# Shaping a minibinder against a DsbD N-terminal domain protein

The surface covered by the binder consisted mainly of a proline-rich loop and a second stretch of loop and strand, with nonpolar side chains lying beside an acidic one. It belonged to a *Sphaerotilus* protein containing the N-terminal domain of the thiol:disulfide interchange protein DsbD.

Target sequence: MTITSPTGHHAIWGAMLFVVCGIHSQDLSAAEPGSVNALFGKKTVEPLPPEQAFQVSARLIDPGKINVLFTLKPDYYLYKDKVSLEIKGSPGVRLLRADYPAAITKQDKSFGPTQVYPKSFEVHGLIAGNEKNSSPITLVARYQGCFETLGVCYPPQTSEIKLNPVNGMASGKLPEKKQP

Starting minibinder, 71 residues: MYPYGFRPDAEEISREEAEALRRRYEEDPDIKLIYREEGDDQKYYFVREGDRLRALYFYDGEYRLFSALLP

A model of the two together, with the target as the first chain:
Amino acid sequence: MTITSPTGHHAIWGAMLFVVCGIHSQDLSAAEPGSVNALFGKKTVEPLPPEQAFQVSARLIDPGKINVLFTLKPDYYLYKDKVSLEIKGSPGVRLLRADYPAAITKQDKSFGPTQVYPKSFEVHGLIAGNEKNSSPITLVARYQGCFETLGVCYPPQTSEIKLNPVNGMASGKLPEKKQP
Amino acid sequence: MYPYGFRPDAEEISREEAEALRRRYEEDPDIKLIYREEGDDQKYYFVREGDRLRALYFYDGEYRLFSALLP
């Protein structure tokens, strides 16, 4: 429930909890460090729409290699085990492997150790069957993350990025989240 | 775990309560809709209601509500 709310003990201790004698600085009074939360609630505390919080871009290094950049706003994170990549859009072209960077362990009070990416990261992929391909390919990225400040988590997200193989090492379009 | 990372204090609610909340979140002008997603198998609503953030989630026949007090 509202775990950060004042308890009945504080209510008893001071009907005006934050004006309770000497405990004012320890109490979650407006003068406490906790009052920073009240100020932050007025600014950018609200969660961003997921397309603003998590952005995915990709580029072909060469026909067989793709770099996928996940750009995360501050205080957003992705679950490592919910990130997946797939190539579609051309017969015989497929993702052979994706090398994910090391994640960190986030201690969740209720779920225990959880592997997350707490900031932007890059995935390096190997592609099979693209050496002679003249058609665009599509990177499909699936991911899921949360806004840590309020502990609000998003549903699974999907981004599709089209890449031109003809230009070789640097496919034409900058990798961007597919716009509906 | 369903959408991984649901807070452990997200409350499981009845279908009837979830539908009533969804309608209210869509129709009440005093509720600010921050984000909405509706797919074949899931619906998700982030709203601000006064000093509270609410996240209402429909997934795989389950209905959950998360609430947090905005600072």

At the outset, the binder's strands faced target Glu46 to Pro50 and Val152 to Pro155, while its N-terminal loop reached target Ser110 and Phe111. All structures and effects described here were computed, and none was confirmed by experiment. Each design was compared with the best one up to that point, called the working design. Mutations always refer to the binder.

## Gly5Arg+Pro71Glu

Gly5Arg+Pro71Glu was predicted to be tolerated, with no gain, so the working design stood. Loop residue Gly5 had grazed target Tyr79 and Cys153, and the terminal Pro71 had rested on target Val45. The charged replacements could not be placed reliably, leaving their contacts unknown.

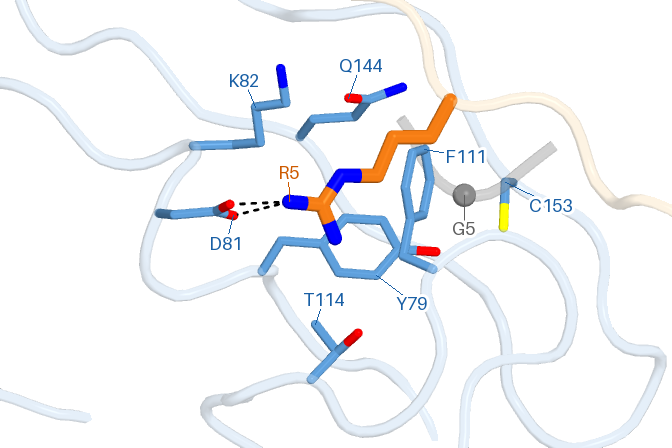
Gly5Arg near target Tyr79 and Cys153, with the old side chain gray, the new one orange and target residues blue. Only one of the repeated predictions is pictured each time, with dashes for its possible hydrogen bonds; only those that persist from model to model count as bonds in the text.

## Pro8Trp+Tyr44Phe

The calculation was indifferent to Pro8Trp+Tyr44Phe, which was set aside. Loop residue Pro8 had touched target Ser110. Tyr44, in strand 2, had lain against target Pro155 and hydrogen-bonded to the backbone of target Cys153. Phenylalanine lacks tyrosine's hydroxyl, but the uncertain model could not show what followed.

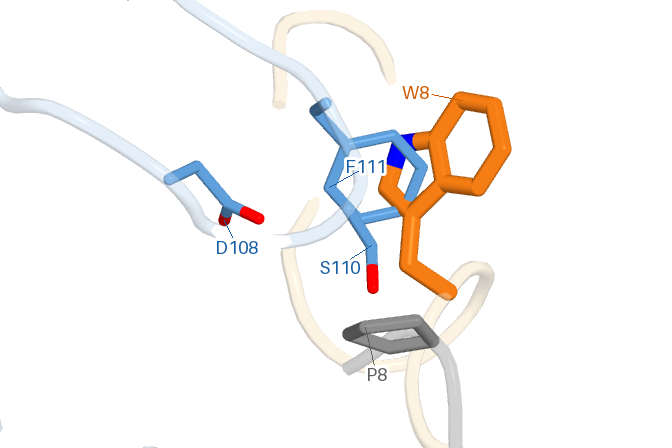
Pro8Trp, overlaid on the earlier pose, with target Ser110 and Phe111.

## Tyr4Phe+Lys32Tyr

Tyr4Phe+Lys32Tyr was disfavored by the calculation and dropped. Loop residue Tyr4 had only brushed target Gln144, whereas Lys32, in strand 1, had formed a salt bridge with target Glu46. Losing that positive charge was a plausible cost, although no dependable pose emerged and neither mutation was tested alone.

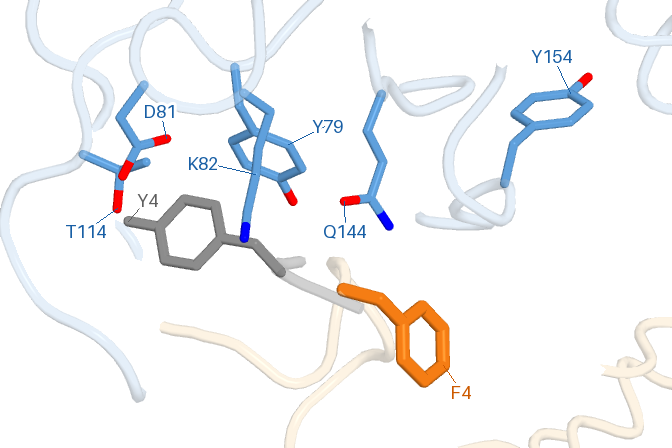
Tyr4Phe, overlaid on the earlier pose, with target Tyr79 and Gln144.

## Pro8Val+Leu69Met

Pro8Val+Leu69Met was predicted to be neutral and was not kept. Valine replaced the proline ring beside target Ser110, while Leu69, in strand 4, had made no lasting contact. The new arrangement remained unresolved.

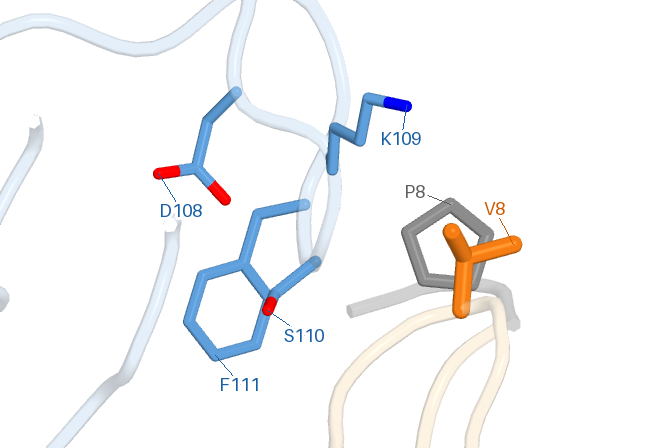
Pro8Val with target Ser110 and Phe111.

## Tyr4Arg

Tyr4Arg was tolerated in the calculation but did not displace the working design. Where tyrosine had skimmed target Gln144, arginine lay against target Tyr79 and Thr114 and paired with the opposite charge of target Asp81. However, the binder shifted and its Met1 left target Phe111, so gains and losses may have canceled.

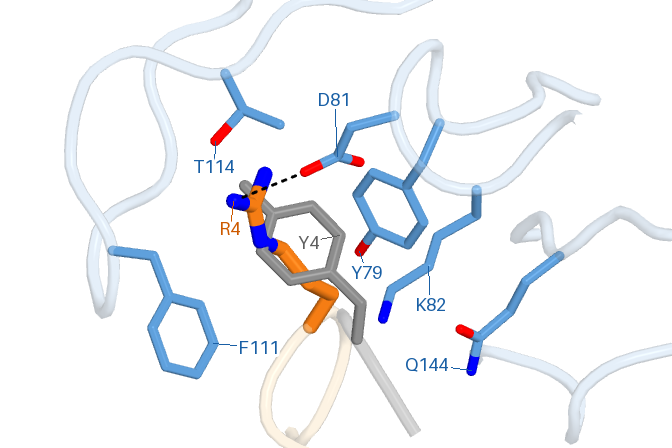
Tyr4Arg with target Tyr79, Asp81 and Thr114.

## Gly5Ile+Arg48His

No real change was predicted for Gly5Ile+Arg48His, and it was discarded. Isoleucine added bulk to the loop, while mostly uncharged histidine replaced a strand 2 arginine that had formed a salt bridge with target Glu46. Without a trustworthy pose, the absence of a penalty went unexplained.

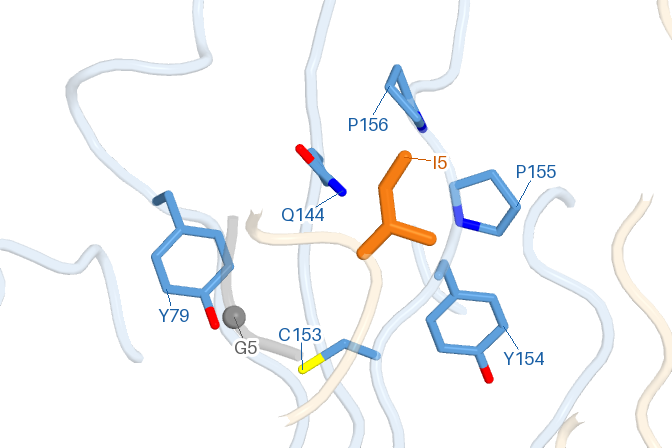
Gly5Ile, overlaid on the earlier pose, with target Tyr79 and Cys153.

## Glu37Asp

Glu37Asp was predicted to be tolerated, without enough benefit to retain it. Glu37, in strand 1, had made only glancing contact with target Pro155, Pro156 and Gln157. Aspartate kept the negative charge on a shorter side chain, and its placement was uncertain.

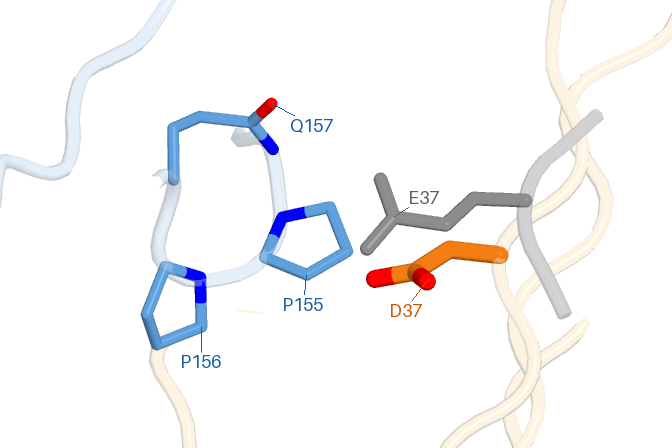
Glu37Asp with target Pro155, Pro156 and Gln157.

## Phe6Tyr+Tyr35Gln

The calculation disfavored Phe6Tyr+Tyr35Gln, so the working design remained. Loop residue Phe6 had scarcely reached target Cys153, but Tyr35, in strand 1, had leaned on target Pro50. Aromatic rings sit well against proline, and glutamine may have given up that fit, though the model was too uncertain to confirm it.

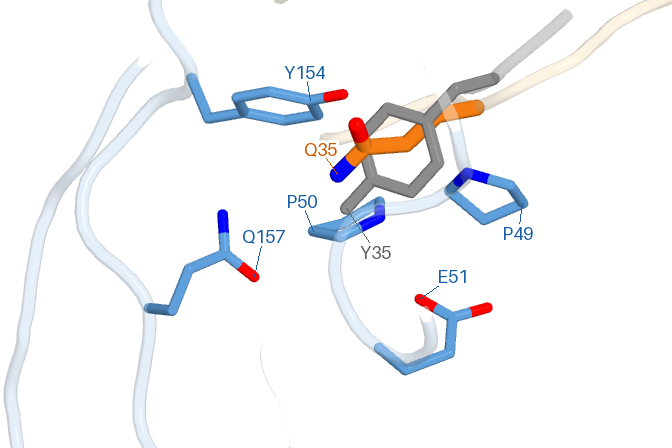
Tyr35Gln with target Pro49 and Pro50.

## Tyr4Trp+Arg48Phe

Tyr4Trp+Arg48Phe was predicted to be damaging and was rejected. It enlarged the loop aromatic and removed the charge that had paired with target Glu46, giving no reliable pose. Since the earlier design containing Arg48His had been tolerated, charge loss alone was an insufficient explanation; either bulky ring might have fitted poorly.

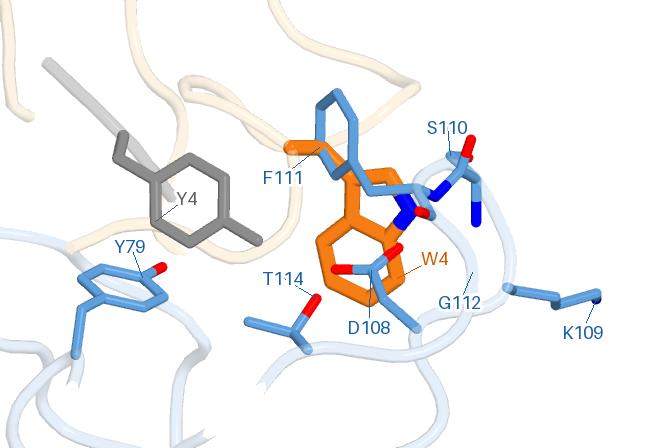
Tyr4Trp, overlaid on the earlier pose, with target Tyr79, Ser110 and Phe111.

## Met1Phe+Glu37Gln

Met1Phe+Glu37Gln was favored by the calculation and became the working design. In a shifted pose, the binder's first residue traded target Phe111 for target Lys82. Gln37 turned a marginal contact into a close fit against target Pro155, with hydrogen bonds to target Gln157 and the backbone of target Pro156.

Unlike the carboxylates of glutamate and aspartate, an amide can donate a hydrogen bond to a backbone carbonyl. That offered a likely reason for the gain, although the two mutations were not separated.

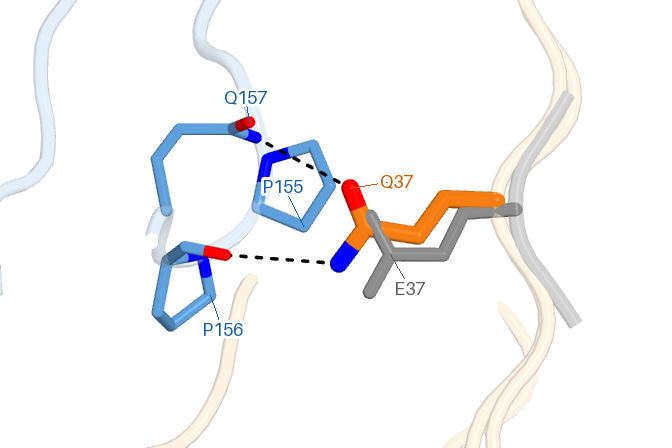
Glu37Gln with target Pro155, Pro156 and Gln157, the old binder overlaid on the new pose.

## Phe1Val+Glu27Asp

Phe1Val+Glu27Asp was predicted to make little difference and was not adopted. The binder moved, and the smaller valine lost phenylalanine's contact with target Lys82, suggesting that this contact mattered little. Binder position 27, in the helix, had no steady partner with either acid.

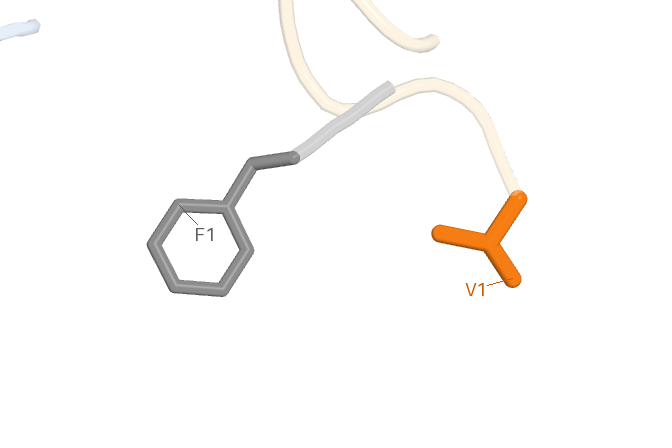
Phe1Val, the old binder overlaid on the new pose, with no target residue near enough to draw.

## Phe6Tyr+Asp9Glu

The calculation tolerated Phe6Tyr+Asp9Glu, leaving the working design unchanged. Binder position 6 lost a faint contact with target Phe111, and neighboring position 9 had no stable partner before or after. As the pose adjusted, binder Pro8 also left that ring, apparently at little net cost.

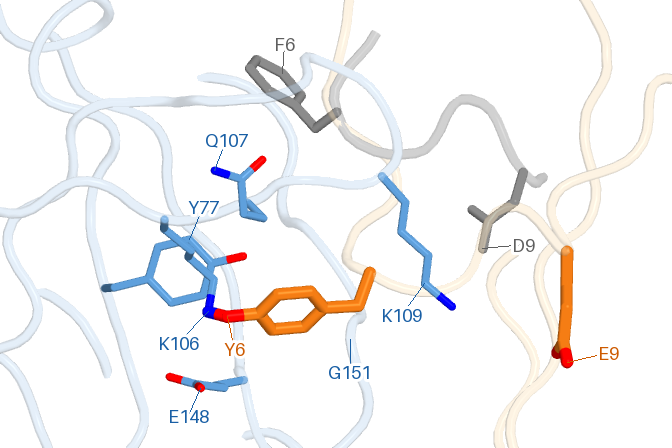
Phe6Tyr+Asp9Glu with target Tyr77, Lys109 and Gly151, the old binder overlaid on the new pose.

## Phe1Leu+Arg36Lys

Phe1Leu+Arg36Lys was neither favored nor disfavored, and was not carried forward. Leucine failed to hold target Lys82, and binder position 36, in strand 1, stayed unengaged. The binder shifted and its Tyr35 lost a hydrogen bond to target Gln157, without an evident penalty.

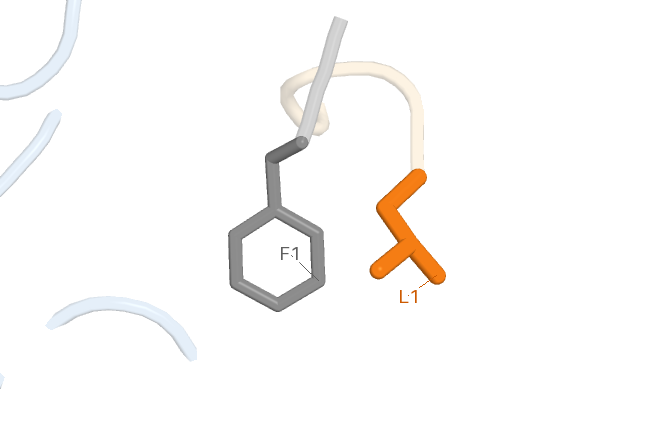
Phe1Leu, the old binder overlaid on the new pose, with no target residue within drawing range.

## Leu70Arg

Leu70Arg was disfavored by the calculation and abandoned. Leu70, in the C-terminal loop, had lightly touched target Val45, Glu46 and Leu150. Despite the nearby acid, a long charged side chain may have suited the two nonpolar neighbors poorly. The model gave no secure placement to check this against.

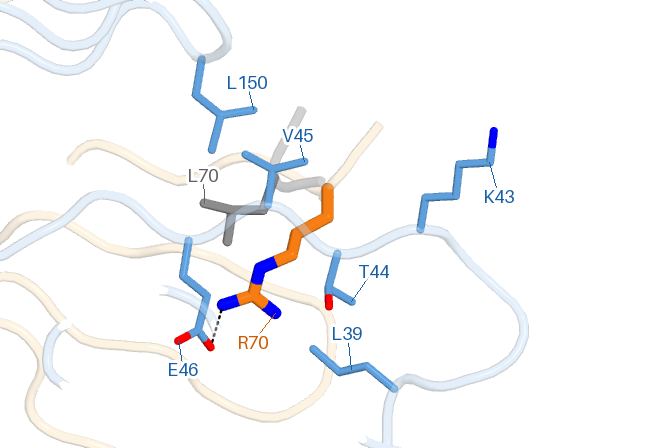
Leu70Arg with target Val45, Glu46 and Leu150.

## Phe1Trp+Pro29Asp

A neutral effect was predicted for Phe1Trp+Pro29Asp, so neither mutation stayed. Tryptophan merely grazed target Lys82 and Phe111, and loop position 29 of the binder still had no steady contact. In the altered pose, binder Tyr35 gained target Pro49 but lost its hydrogen bond to target Gln157, and binder Phe46 left target Tyr154.

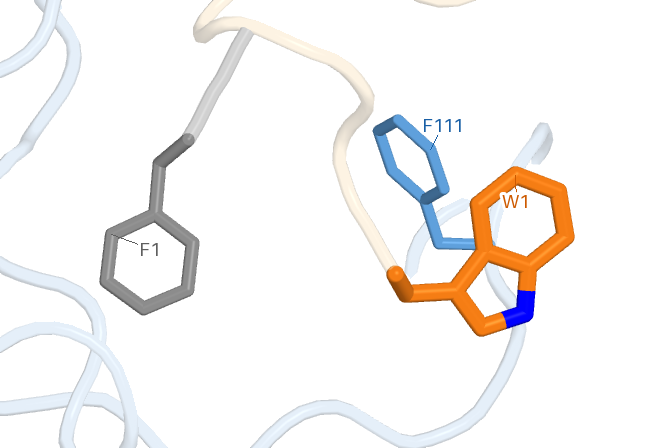
Phe1Trp with target Phe111, the old binder overlaid on the new pose.

## Pro8Ile+Ile34Ser

Pro8Ile+Ile34Ser was predicted to be severely damaging and was discarded. Pro8 had rested on target Ser110 and Phe111, while Ile34, in strand 1, had skirted target Ser5, Pro47 and Pro49. No credible pose resulted. Earlier designs had tolerated replacing Pro8, which cast suspicion, without proof, on putting a small polar serine beside the target's prolines.

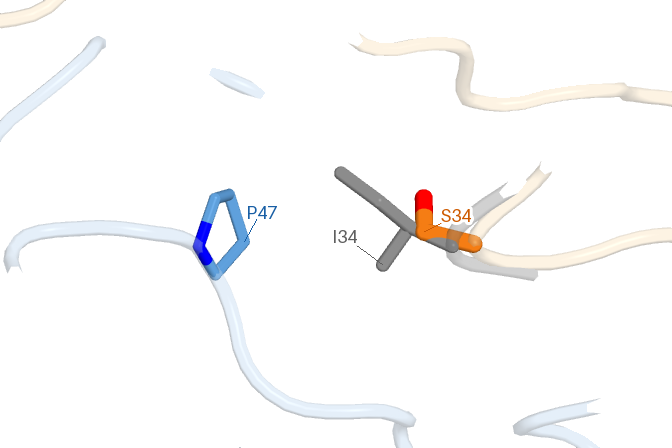
Ile34Ser, overlaid on the earlier pose, with target Pro47.

## Ile34Leu

The calculation favored Ile34Leu, making it the new working design. Leucine settled against target Glu46 and Pro47, firming up isoleucine's loose contact. The binder shifted, bringing its Leu70 onto target Leu150 and breaking the hydrogen bond between its Tyr35 and target Gln157. Leucine branches farther from the backbone than its isomer, so shape probably explained the gain.

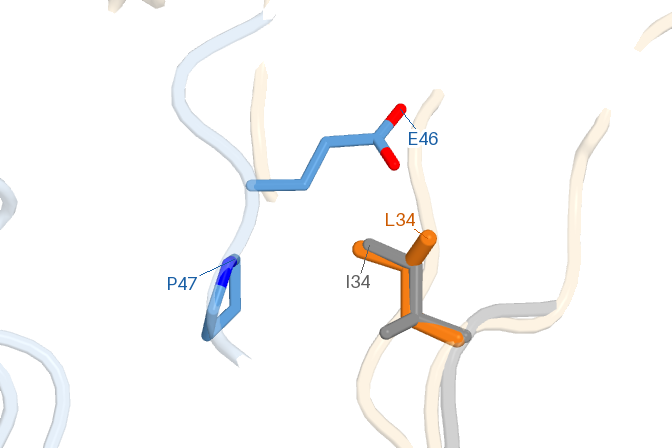
Ile34Leu with target Glu46 and Pro47, the old binder overlaid on the new pose.

## Phe46Leu+Phe66Tyr

Phe46Leu+Phe66Tyr was predicted to be strongly advantageous, and both mutations were kept. In strand 2, Leu46 preserved contact with target Pro47 and Val152 but released target Tyr154. In strand 4, Tyr66 stayed on target Gly151, left target Val152 and added a hydrogen bond to the backbone of target Leu150.

With the accompanying shift, binder Tyr44 regained its hydrogen bond to the backbone of target Cys153, while binder Tyr35 left target Pro155 and binder Leu70 left target Leu150. The smaller leucine may have let both tyrosines reach the target backbone, but the individual contributions were not isolated.

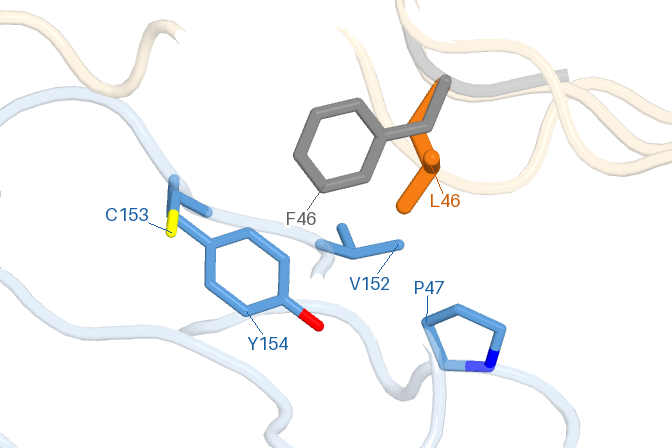
Phe46Leu with target Pro47, Val152 and Tyr154.

## The resulting design

The best design overall carried Met1Phe+Ile34Leu+Glu37Gln+Phe46Leu+Phe66Tyr. The calculation favored it greatly over the start and modelled its interface with confidence.

Final sequence: FYPYGFRPDAEEISREEAEALRRRYEEDPDIKLLYRQEGDDQKYYLVREGDRLRALYFYDGEYRLYSALLP

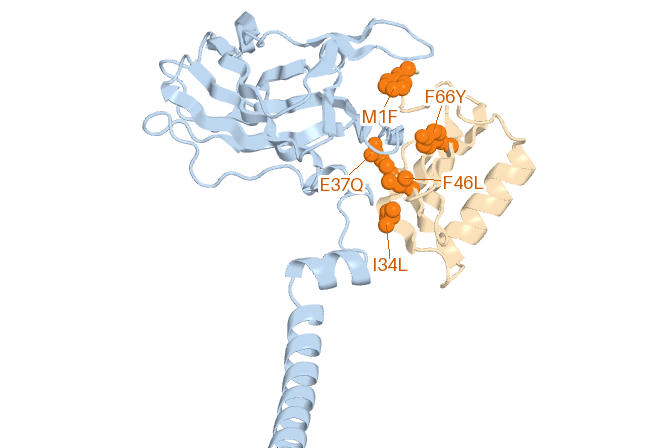
The whole final complex, with the target pale blue, the binder pale orange and side chains that differ from the start as orange spheres.

## What this target wanted from a binder

The predictions favored nonpolar packing combined with hydrogen bonds to the target backbone. Binder Leu46 and Leu53 covered target Pro47 and Val152, Leu34 lay against target Glu46, and the ring of Tyr35 met target Pro49 and Pro50. Binder Tyr66, Arg7, Tyr44 and Gln37 bonded to the backbone of target Leu150, Gly151, Cys153 and Pro156, respectively, making this stretch a good site for hydrogen-bond donors. Positively charged Lys32 and Arg48 on the binder paired with target Glu46.

The predictions argued against arginine at binder position 70. Less certainly, because these mutations came in pairs, they discouraged serine at 34, glutamine at 35, and tyrosine at 32 or phenylalanine at 48. Binder position 1 accepted varied nonpolar side chains and made no steady contact in the final model, so the favored design relied chiefly on the binder's strands.